The target is a bacterial toxin: MASTGVHPRVCLRHPELSEDDVLAAWKGVIASSPRLQKDRDEYVAVGFDGNGRLLEMVAVRGANGHWLIYHAMTPPSARTLGELGMGR

The starting nanobody, numbered sequentially along its chain: QVQLVESGGGLVQAGGSLRLSCTASGRTSNIYLVAWFRQAPGKEREFLATVLWSNGNKYYMDSVKGRFTISRDKGKNTVYLQMDSLKPEDTAVYYCTAIDENSIDMSYWGQGTQVTVSS

Predicted starting complex, target first:
């Protein structure tokens, strides 16, 4: 059974975000793109948390199929929005 | 500085349809997106669907794909949520929200409209 975790550094670096906020945004991902990495399965994504904030997230999928979100912030950067086709 | 008003809620039998409207006023030229959320009694608010204002791209949660359709009318500053094949589980207060392109970390919320689906 695959699960999703949030790396502890995310909320330490971004105390305005809780783990629950990030997990809600992960369930509510509206756009995502893989990053071509030779040694890991990494995705950038944008999704809505339960408070209506748009979060950017970066996650890796481990060999066991579990996800680890190691970066999240709000608002998404302009670069991330552009990469995902959500730019202005 | 955007005001949103939802309308179109009501009581409907299971299997029925409703069309919700969300009309924006004020400084609407800077809208980045409009989204629909809902909150059922005793549950957390959940995202349903969104439309990007400039290009009209639409995104849906899997739970409503195929049943709900979001659309916009830029001339009327209005976003619609067409809800078909309604189930009692869809009973909730429905909210629209807008994100401003100059403050993407801030959302404007309407007051909500009640949708009740009877069995």
């Amino acid at each position: 059974m695959a699960s999703t975790g949030v790396h502890p550094r995310v909320c330490l670096r971004h105390p305005e975000l809780s783990e629950d906020d990030v997990l809600a945004a992960w369930k509510g991902v509206i756009a995502s793109s893989p990053r071509l990495q030779k040694d890991r399965d990494e995705y950038v994504a944008v999704g809505f948390d339960g408070n209506g904030r748009l979060l950017e997230m970066v996650a890796v999928r481990g060999a066991n199929g579990h996800w680890l979100i190691y970066h999240a912030m709000t608002p998404p950067s302009a670069r991330t929005l552009g990469e995902l086709g959500m730019g202005r | 500085q955007v005001q949103l008003v939802e309308s179109g809620g009501g009581l409907v039998q299971a299997g029925g349809s409703l069309r919700l409207s969300c009309t924006a006023s004020g400084r609407t030229s800077n809208i980045y997106l409009v989204a629909w959320f809902r909150q059922a009694p005793g549950k957390e608010r959940e995202f349903l669907a969104t439309v990007l204002w400039s290009n009209g791209n639409k995104y849906y949660m899997d739970s409503v794909k195929g049943r709900f359709t979001i659309s916009r009318d830029k001339g009327k500053n209005t976003v619609y949520l067409q809800m078909d094949s309604l189930k009692p589980e869809d009973t909730a207060v429905y909210y629209c929200t807008a994100i401003d392109e100059n403050s993407i970390d801030m959302s404007y919320w309407g007051q909500g409209t009640q949708v009740t689906v009877s069995s």

Every structure here is a computed model, so read each effect on binding as a prediction rather than a measurement.

## Trial 1

What happens when the nanobody takes p.Ala35Lys in CDR1 and p.Leu52Tyr in CDR2? The pair is expected to hurt badly, and no reliable complex emerges. In the parent sequence, Ala35 rests against target Phe48 and Leu52 against target Met86. A long, charged lysine and a bulky tyrosine may both fit these hydrophobic contacts poorly.

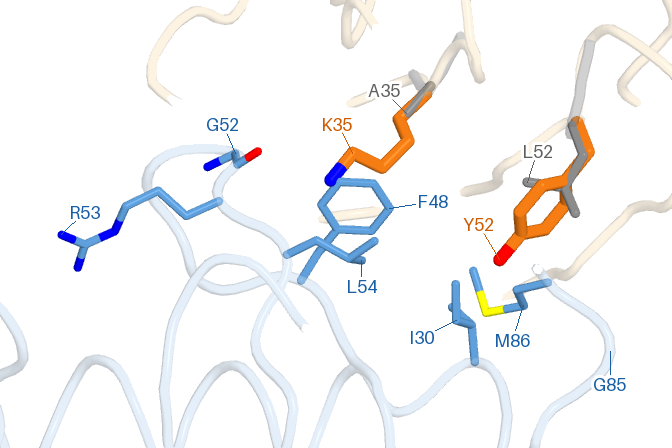
Mutations p.Ala35Lys and p.Leu52Tyr are overlaid on the parent pose near target Phe48 and Met86, with old side chains gray, new ones orange and target residues blue. Only one of the repeated predictions is pictured each time, with dashes for its possible hydrogen bonds; the text goes by what most predictions agree on, which may be fewer bonds.

## Trial 2

How do p.Tyr32Leu, p.Leu52Asp and p.Ser107Arg fare? They come out far behind in the prediction, with the binding position uncertain. The parent's Tyr32, in CDR1, hydrogen-bonds to the backbone of target Met86 and lies against target Arg88, while Ser107 in CDR3 bonds to the backbone of target Gly52. Leucine's side chain cannot hydrogen-bond, aspartate puts charge beside the methionine, and arginine needs much more room than serine. Any could contribute.

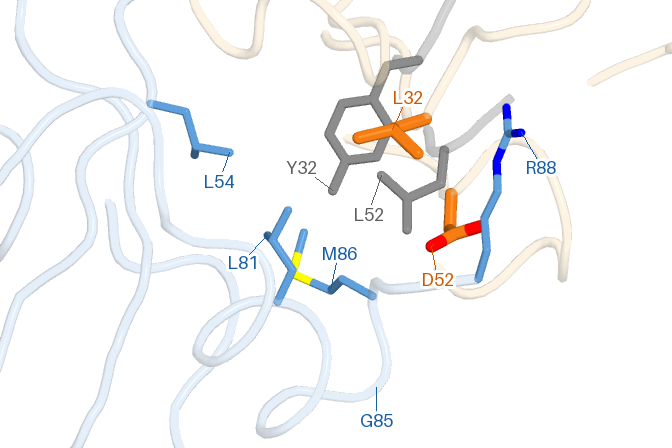
Mutations p.Tyr32Leu and p.Leu52Asp appear near target Met86 and Arg88.

## Trial 3

Are the conservative mutations p.Tyr32Phe, p.Leu52Ile and p.Asp105Glu tolerated? They are expected to hurt severely, and the model settles on no arrangement. Phenylalanine lacks the hydroxyl that likely bonds to target Met86, isoleucine branches closer to the backbone than leucine, and glutamate lengthens a CDR3 residue touching target Pro75. Even similar side chains may not be interchangeable.

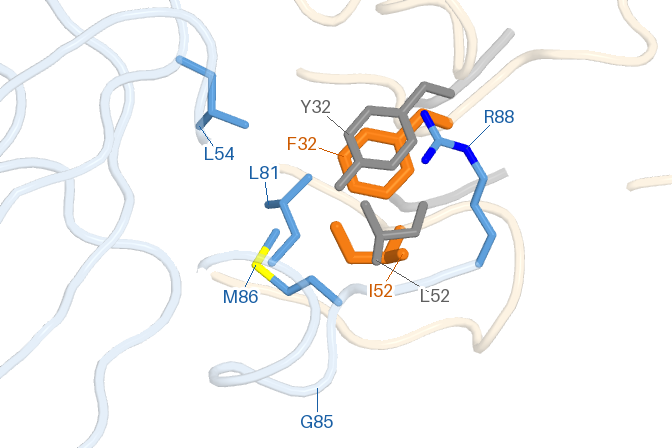
Mutations p.Tyr32Phe and p.Leu52Ile are shown with target Leu54, Met86 and Arg88.

## Trial 4

What about p.Leu33Lys with p.Leu52Thr? This variant falls far behind in the prediction and cannot be placed dependably. The parent's Leu33, in CDR1, covers target Phe48, and Leu52 covers target Met86. Making both more polar probably weakens this hydrophobic packing.

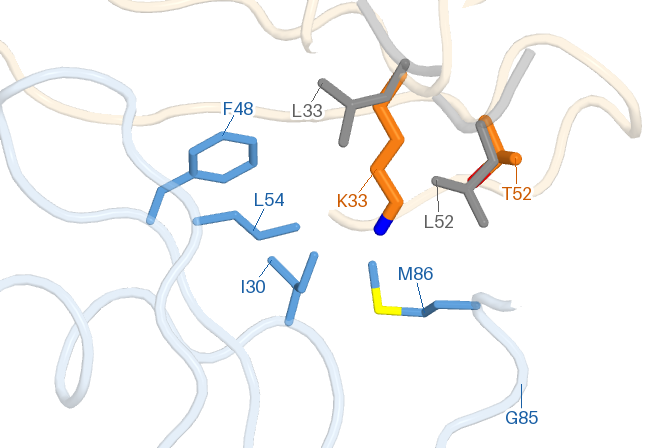
Mutations p.Leu33Lys and p.Leu52Thr are laid onto the parent pose by target Phe48 and Met86.

## Trial 5

Where do p.Leu52Lys, p.Glu101Asp and p.Ser107Tyr lead? They are expected to hurt greatly, leaving the complex unresolved. The parent's Glu101, in CDR3, leans on target Arg88 and bonds to it through its own backbone, which aspartate could also do. Lysine beside target Met86 or a large ring beside target Gly52 seems more disruptive, though neither is tested alone.

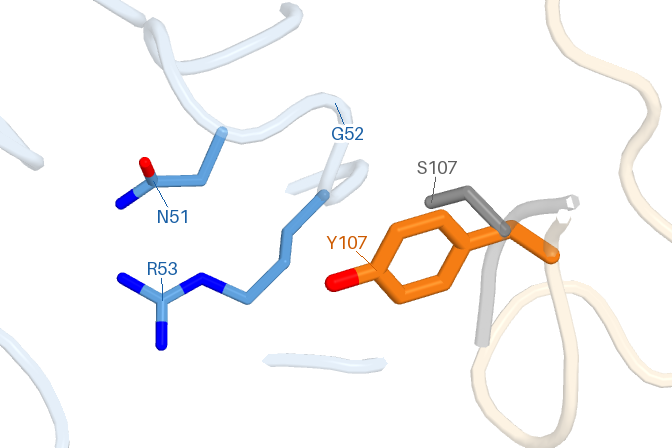
Mutation p.Ser107Tyr is superimposed on the parent pose beside target Asn51, Gly52 and Arg53.

## Trial 6

How does the design respond to p.Tyr32Val, p.Leu33Met and p.Tyr59His? It comes out well behind in the prediction, without a trustworthy pose. Valine cannot reproduce Tyr32's side-chain bond to target Met86, and methionine is more flexible than the leucine on target Phe48. Histidine offers target Ile30 a smaller, more polar ring than CDR2's Tyr59 does.

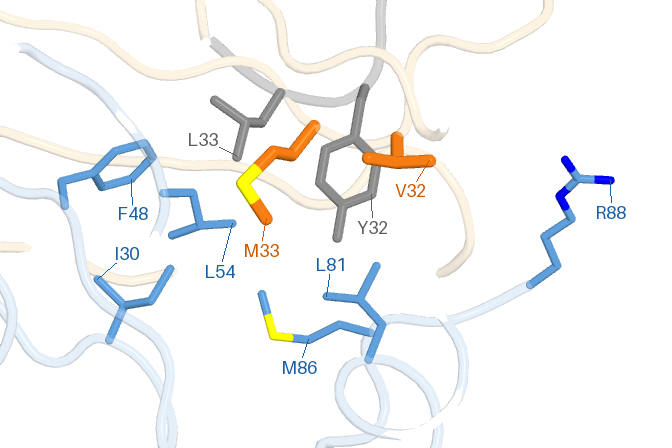
Mutations p.Leu33Met and p.Tyr32Val are drawn near target Phe48, Met86 and Arg88.

## Trial 7

What follows from p.Ile99Leu and p.Glu101Lys, both in CDR3? Together they are expected to help, and this variant becomes the parent sequence. Leu99 meets target Phe48 as isoleucine did. Lys101 stops packing against target Arg88 but keeps the backbone hydrogen bond, which needs no particular charge. These contacts do not explain the gain.

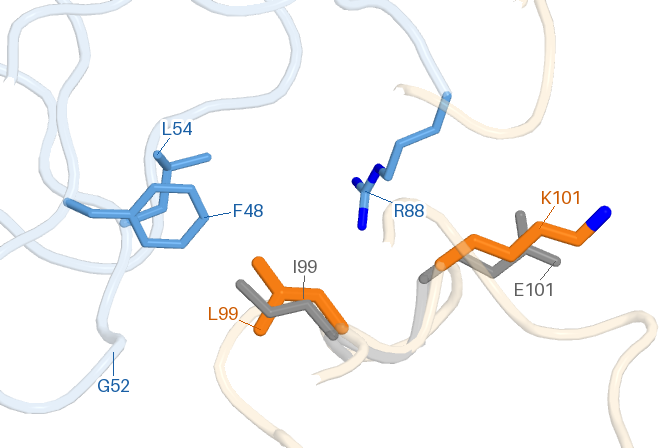
Mutations p.Ile99Leu and p.Glu101Lys are shown with target Phe48, Leu54 and Arg88.

## Trial 8

What do p.Gly56Asp in CDR2 and p.Ser103Asp and p.Asp105Ser in CDR3 do? They come out ahead in the prediction, and all three enter the parent sequence. Positions 56 and 103 have no lasting target contact before or after, and Ser105 touches target Pro75 as aspartate did. Loop shape or overall charge might matter, but the contacts offer no explanation.

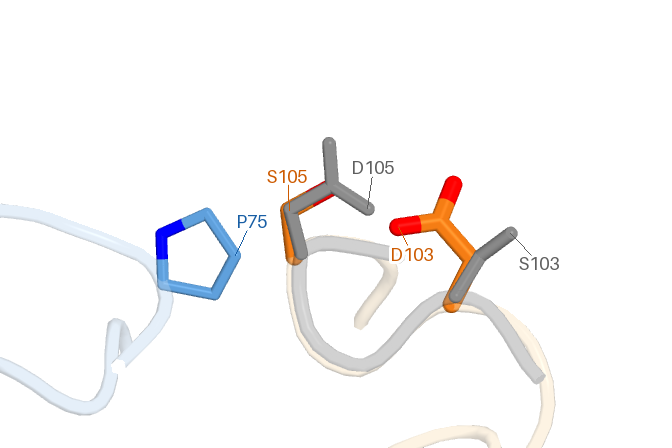
Mutations p.Asp105Ser and p.Ser103Asp appear with target Pro75.

## Trial 9

Does the design benefit from p.Tyr59Met and p.Leu99Ser? They are expected to hurt considerably. Met59 still reaches target Ile30. However, the parent's Leu99 now touches both Phe48 and Leu54 on the target, and small, polar Ser99 holds neither. That lost packing is the likelier cause.

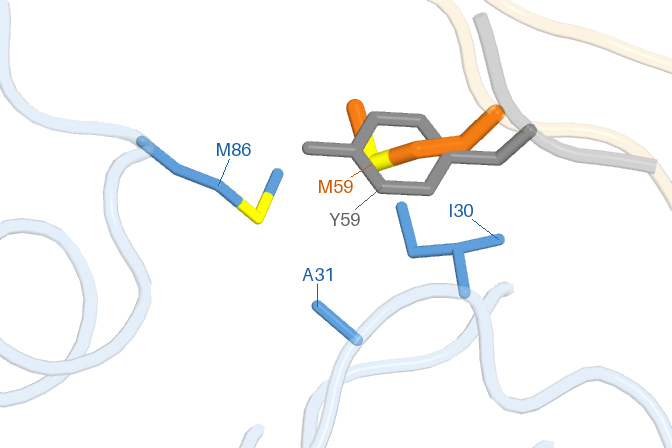
Mutation p.Tyr59Met is drawn near target Ile30, Ala31 and Met86.

## Trial 10

What comes of p.Tyr32Asp with p.Ser54Gln? The pair lands far behind in the prediction, with no convincing docked position. Aspartate might attract target Arg88, but it lacks tyrosine's ring and is probably too short for the bond to target Met86. Ser54, in CDR2, only grazes target Gly87, so glutamine's role is unclear.

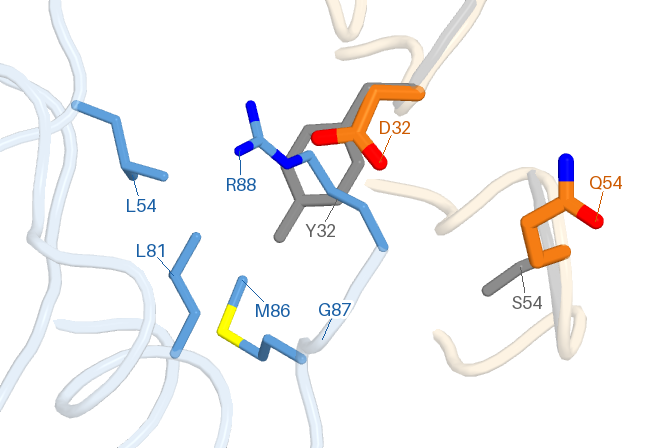
Mutations p.Tyr32Asp and p.Ser54Gln are overlaid on the parent pose near target Met86, Gly87 and Arg88.

## Trial 11

How do p.Tyr59Phe, p.Leu99Phe and p.Ser107Asn compare with the parent sequence? They are expected to hurt, though not drastically. Phe59 keeps target Ile30, and Phe99 keeps target Phe48 and Leu54. Asn107 brushes target Gly52, where serine by now makes no consistent contact. With the partners retained, the cause is uncertain, but a rigid ring may fit position 99 less well than leucine.

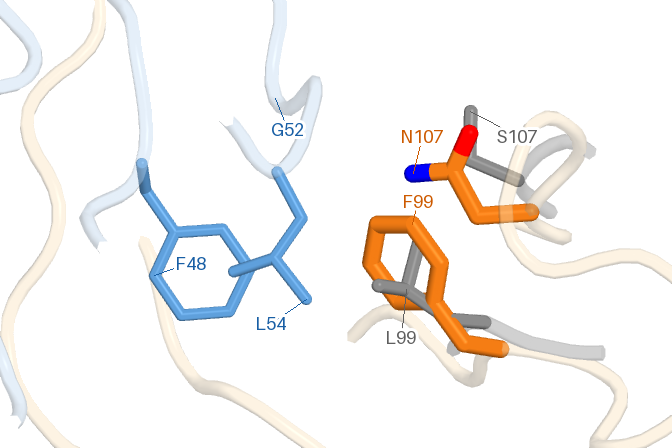
Mutations p.Leu99Phe and p.Ser107Asn are shown by target Phe48, Gly52 and Leu54.

## Trial 12

What if p.Thr50Tyr accompanies p.Lys101Glu? The variant comes out far behind in the prediction, and its placement is unreliable. Glutamate at 101 already made the backbone bond to target Arg88 in the starting design. Suspicion therefore falls on CDR2, where tyrosine may crowd the space in which compact Thr50 meets target Phe48.

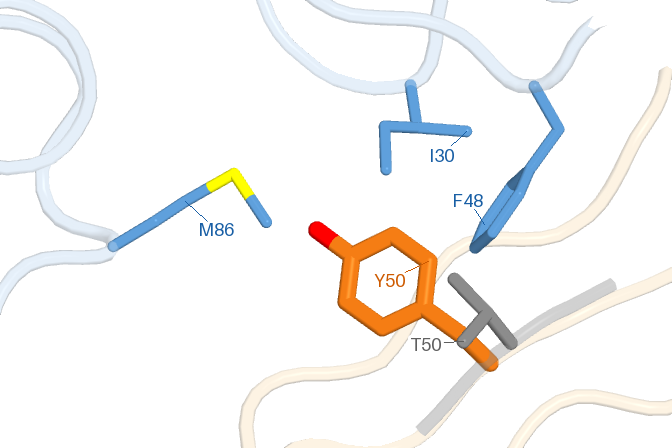
Mutation p.Thr50Tyr appears among target Ile30, Phe48 and Met86.

## Trial 13

What is the effect of the aromatic mutations p.Tyr32Trp, p.Tyr59Phe and p.Leu99Tyr? They are expected to hurt a great deal. Trp32 keeps the bond to target Met86 and trades packing on Arg88 for the target's Leu54, Leu81 and Met86. Phe59 adds target Val29 to Ile30. Tyr99 stays on target Phe48 and leaves Leu54 for Gly52, bonding to its backbone. The new contacts do not account for the decline, although the larger rings might strain the fit.

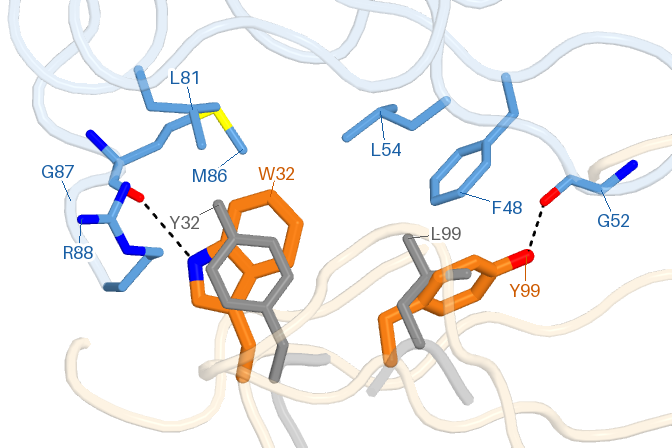
Mutations p.Tyr32Trp and p.Leu99Tyr are drawn with target Phe48, Gly52, Leu54, Leu81 and Met86.

## Trial 14

Can p.Tyr32Ser, p.Leu33Phe and p.Leu99Tyr work together? They finish far behind in the prediction, yielding no credible complex. Serine keeps a hydroxyl but lacks tyrosine's reach toward target Met86 and Arg88. Meanwhile, two rings replace the leucines around target Phe48 and may overfill that space.

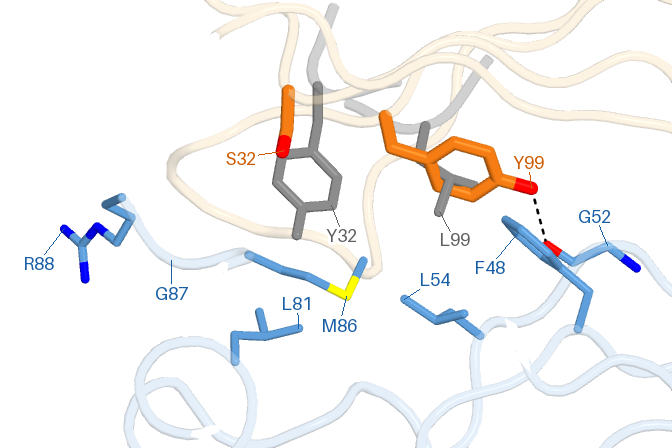
Mutations p.Leu99Tyr and p.Tyr32Ser are shown near target Phe48, Leu54, Met86 and Arg88.

## Trial 15

What results from p.Lys58Thr, p.Lys101Pro and p.Ser105Gly? The set is expected to hurt sharply, and the binding mode is left in doubt. Lys58, in CDR2, has no regular target partner. Proline restricts the backbone and removes its amide hydrogen, which could disrupt position 101's bond to target Arg88. Glycine removes the side chain next to target Pro75 and may loosen CDR3.

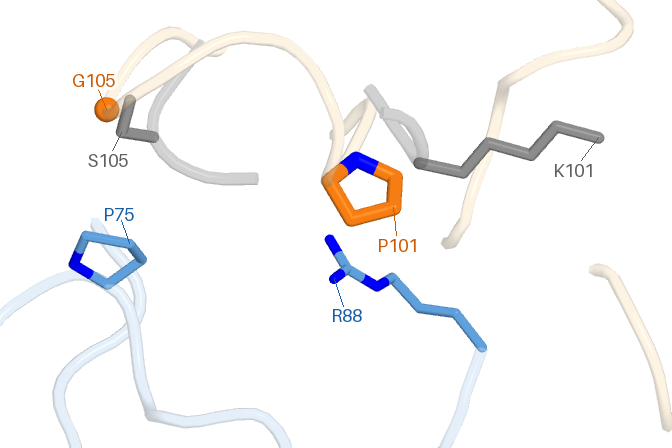
Mutations p.Lys101Pro and p.Ser105Gly are laid onto the parent pose beside target Arg88 and Pro75.

## Trial 16

How do p.Tyr32Trp, p.Thr50Arg and p.Tyr59Leu turn out? They come out a long way behind in the prediction, with no settled pose. Tryptophan could still bond to target Met86 in trial 13, although that variant also fared poorly. Here arginine adds bulk and charge against target Phe48, and leucine removes the ring on target Ile30.

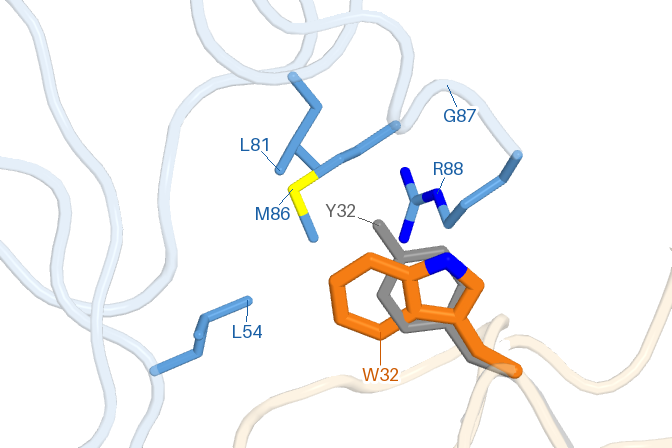
Mutation p.Tyr32Trp is superimposed on the parent pose near target Leu54, Leu81, Met86 and Arg88.

## Trial 17

What happens with p.Tyr32Asn, p.Leu33Lys and p.Thr50Asp? They are expected to hurt heavily, and the model cannot position the nanobody with confidence. Asparagine gives up the ring lying against target Arg88. The other mutations put charges where Leu33 and Thr50 meet target Phe48, and shielding charges from water is usually costly.

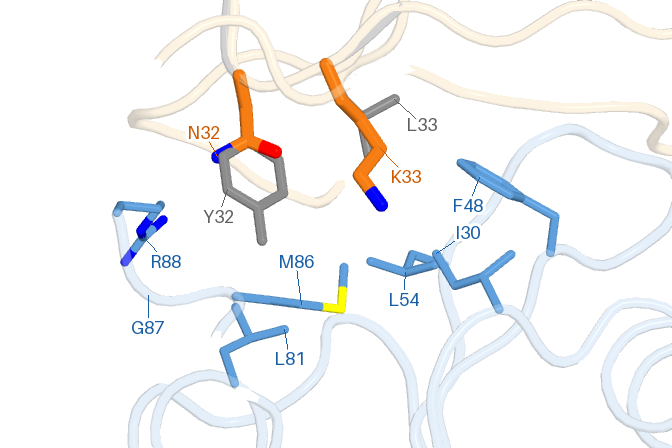
Mutations p.Tyr32Asn and p.Leu33Lys are overlaid on the parent pose by target Phe48, Met86 and Arg88.

## Trial 18

What do p.Ser29Phe, p.Lys101Asp and p.Ser107Pro bring? They come out ahead in the prediction and are carried forward. Position 29, in CDR1, has no stable target contact either way. Asp101 keeps the backbone bond to target Arg88 and adds a salt bridge. Pro107 nestles against target Gly52 and Arg53, and framework Trp109 gains packing and a hydrogen bond to the backbone of target Asn51. In exchange, the nanobody's Met61 loses target Lys27 and its Leu99 loses target Phe48.

The charge pairing and a stiffer CDR3 plausibly outweigh those losses, though no mutation is isolated. Asp101 also appeared in trial 5, which suggests that its companions caused that setback.

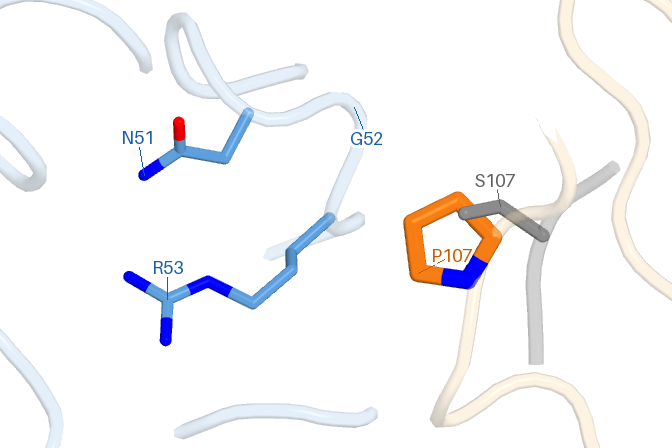
Mutation p.Ser107Pro is shown beside target Asn51, Gly52 and Arg53.

## The resulting design

The trial 18 variant is the best overall, far ahead of the start in the prediction and with a confidently modeled interface. Relative to the start, it carries p.Ser29Phe, p.Gly56Asp, p.Ile99Leu, p.Glu101Asp, p.Ser103Asp, p.Asp105Ser and p.Ser107Pro.

Its sequence is: QVQLVESGGGLVQAGGSLRLSCTASGRTFNIYLVAWFRQAPGKEREFLATVLWSNDNKYYMDSVKGRFTISRDKGKNTVYLQMDSLKPEDTAVYYCTALDDNDISMPYWGQGTQVTVSS

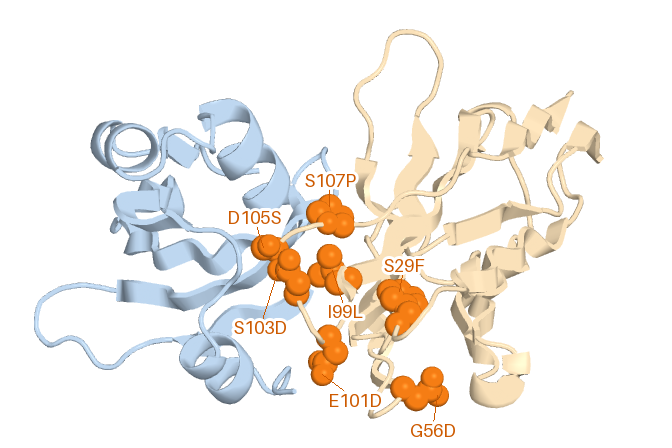
The whole complex shows the target in pale blue and the nanobody in pale orange, with side chains that differ from the start as orange spheres.

## What this target wants

The predictions favor uncharged, closely fitting cover for target Phe48, supplied by the nanobody's Leu33, Ala35 and Thr50 and framework Phe37 and Phe47. They also favor keeping Tyr32, which bonds to target Met86 and lies against Arg88, Leu52 on target Met86, and Tyr59 on target Ile30. Every variant altering 32, 52 or 59 falls behind, though always alongside other mutations.

CDR3 offers more freedom. The favored combination has a medium aliphatic side chain at 99 against target Leu54, an acid at 101 pairing with target Arg88, and Ile104 and Ser105 by target Pro75. Compact Pro107 and framework Trp109 cover the target's Asn51 to Arg53 stretch.

The predictions argue against charge or extra bulk around target Phe48, polar replacements for Leu52, serine or aromatic rings at 99, and proline at 101.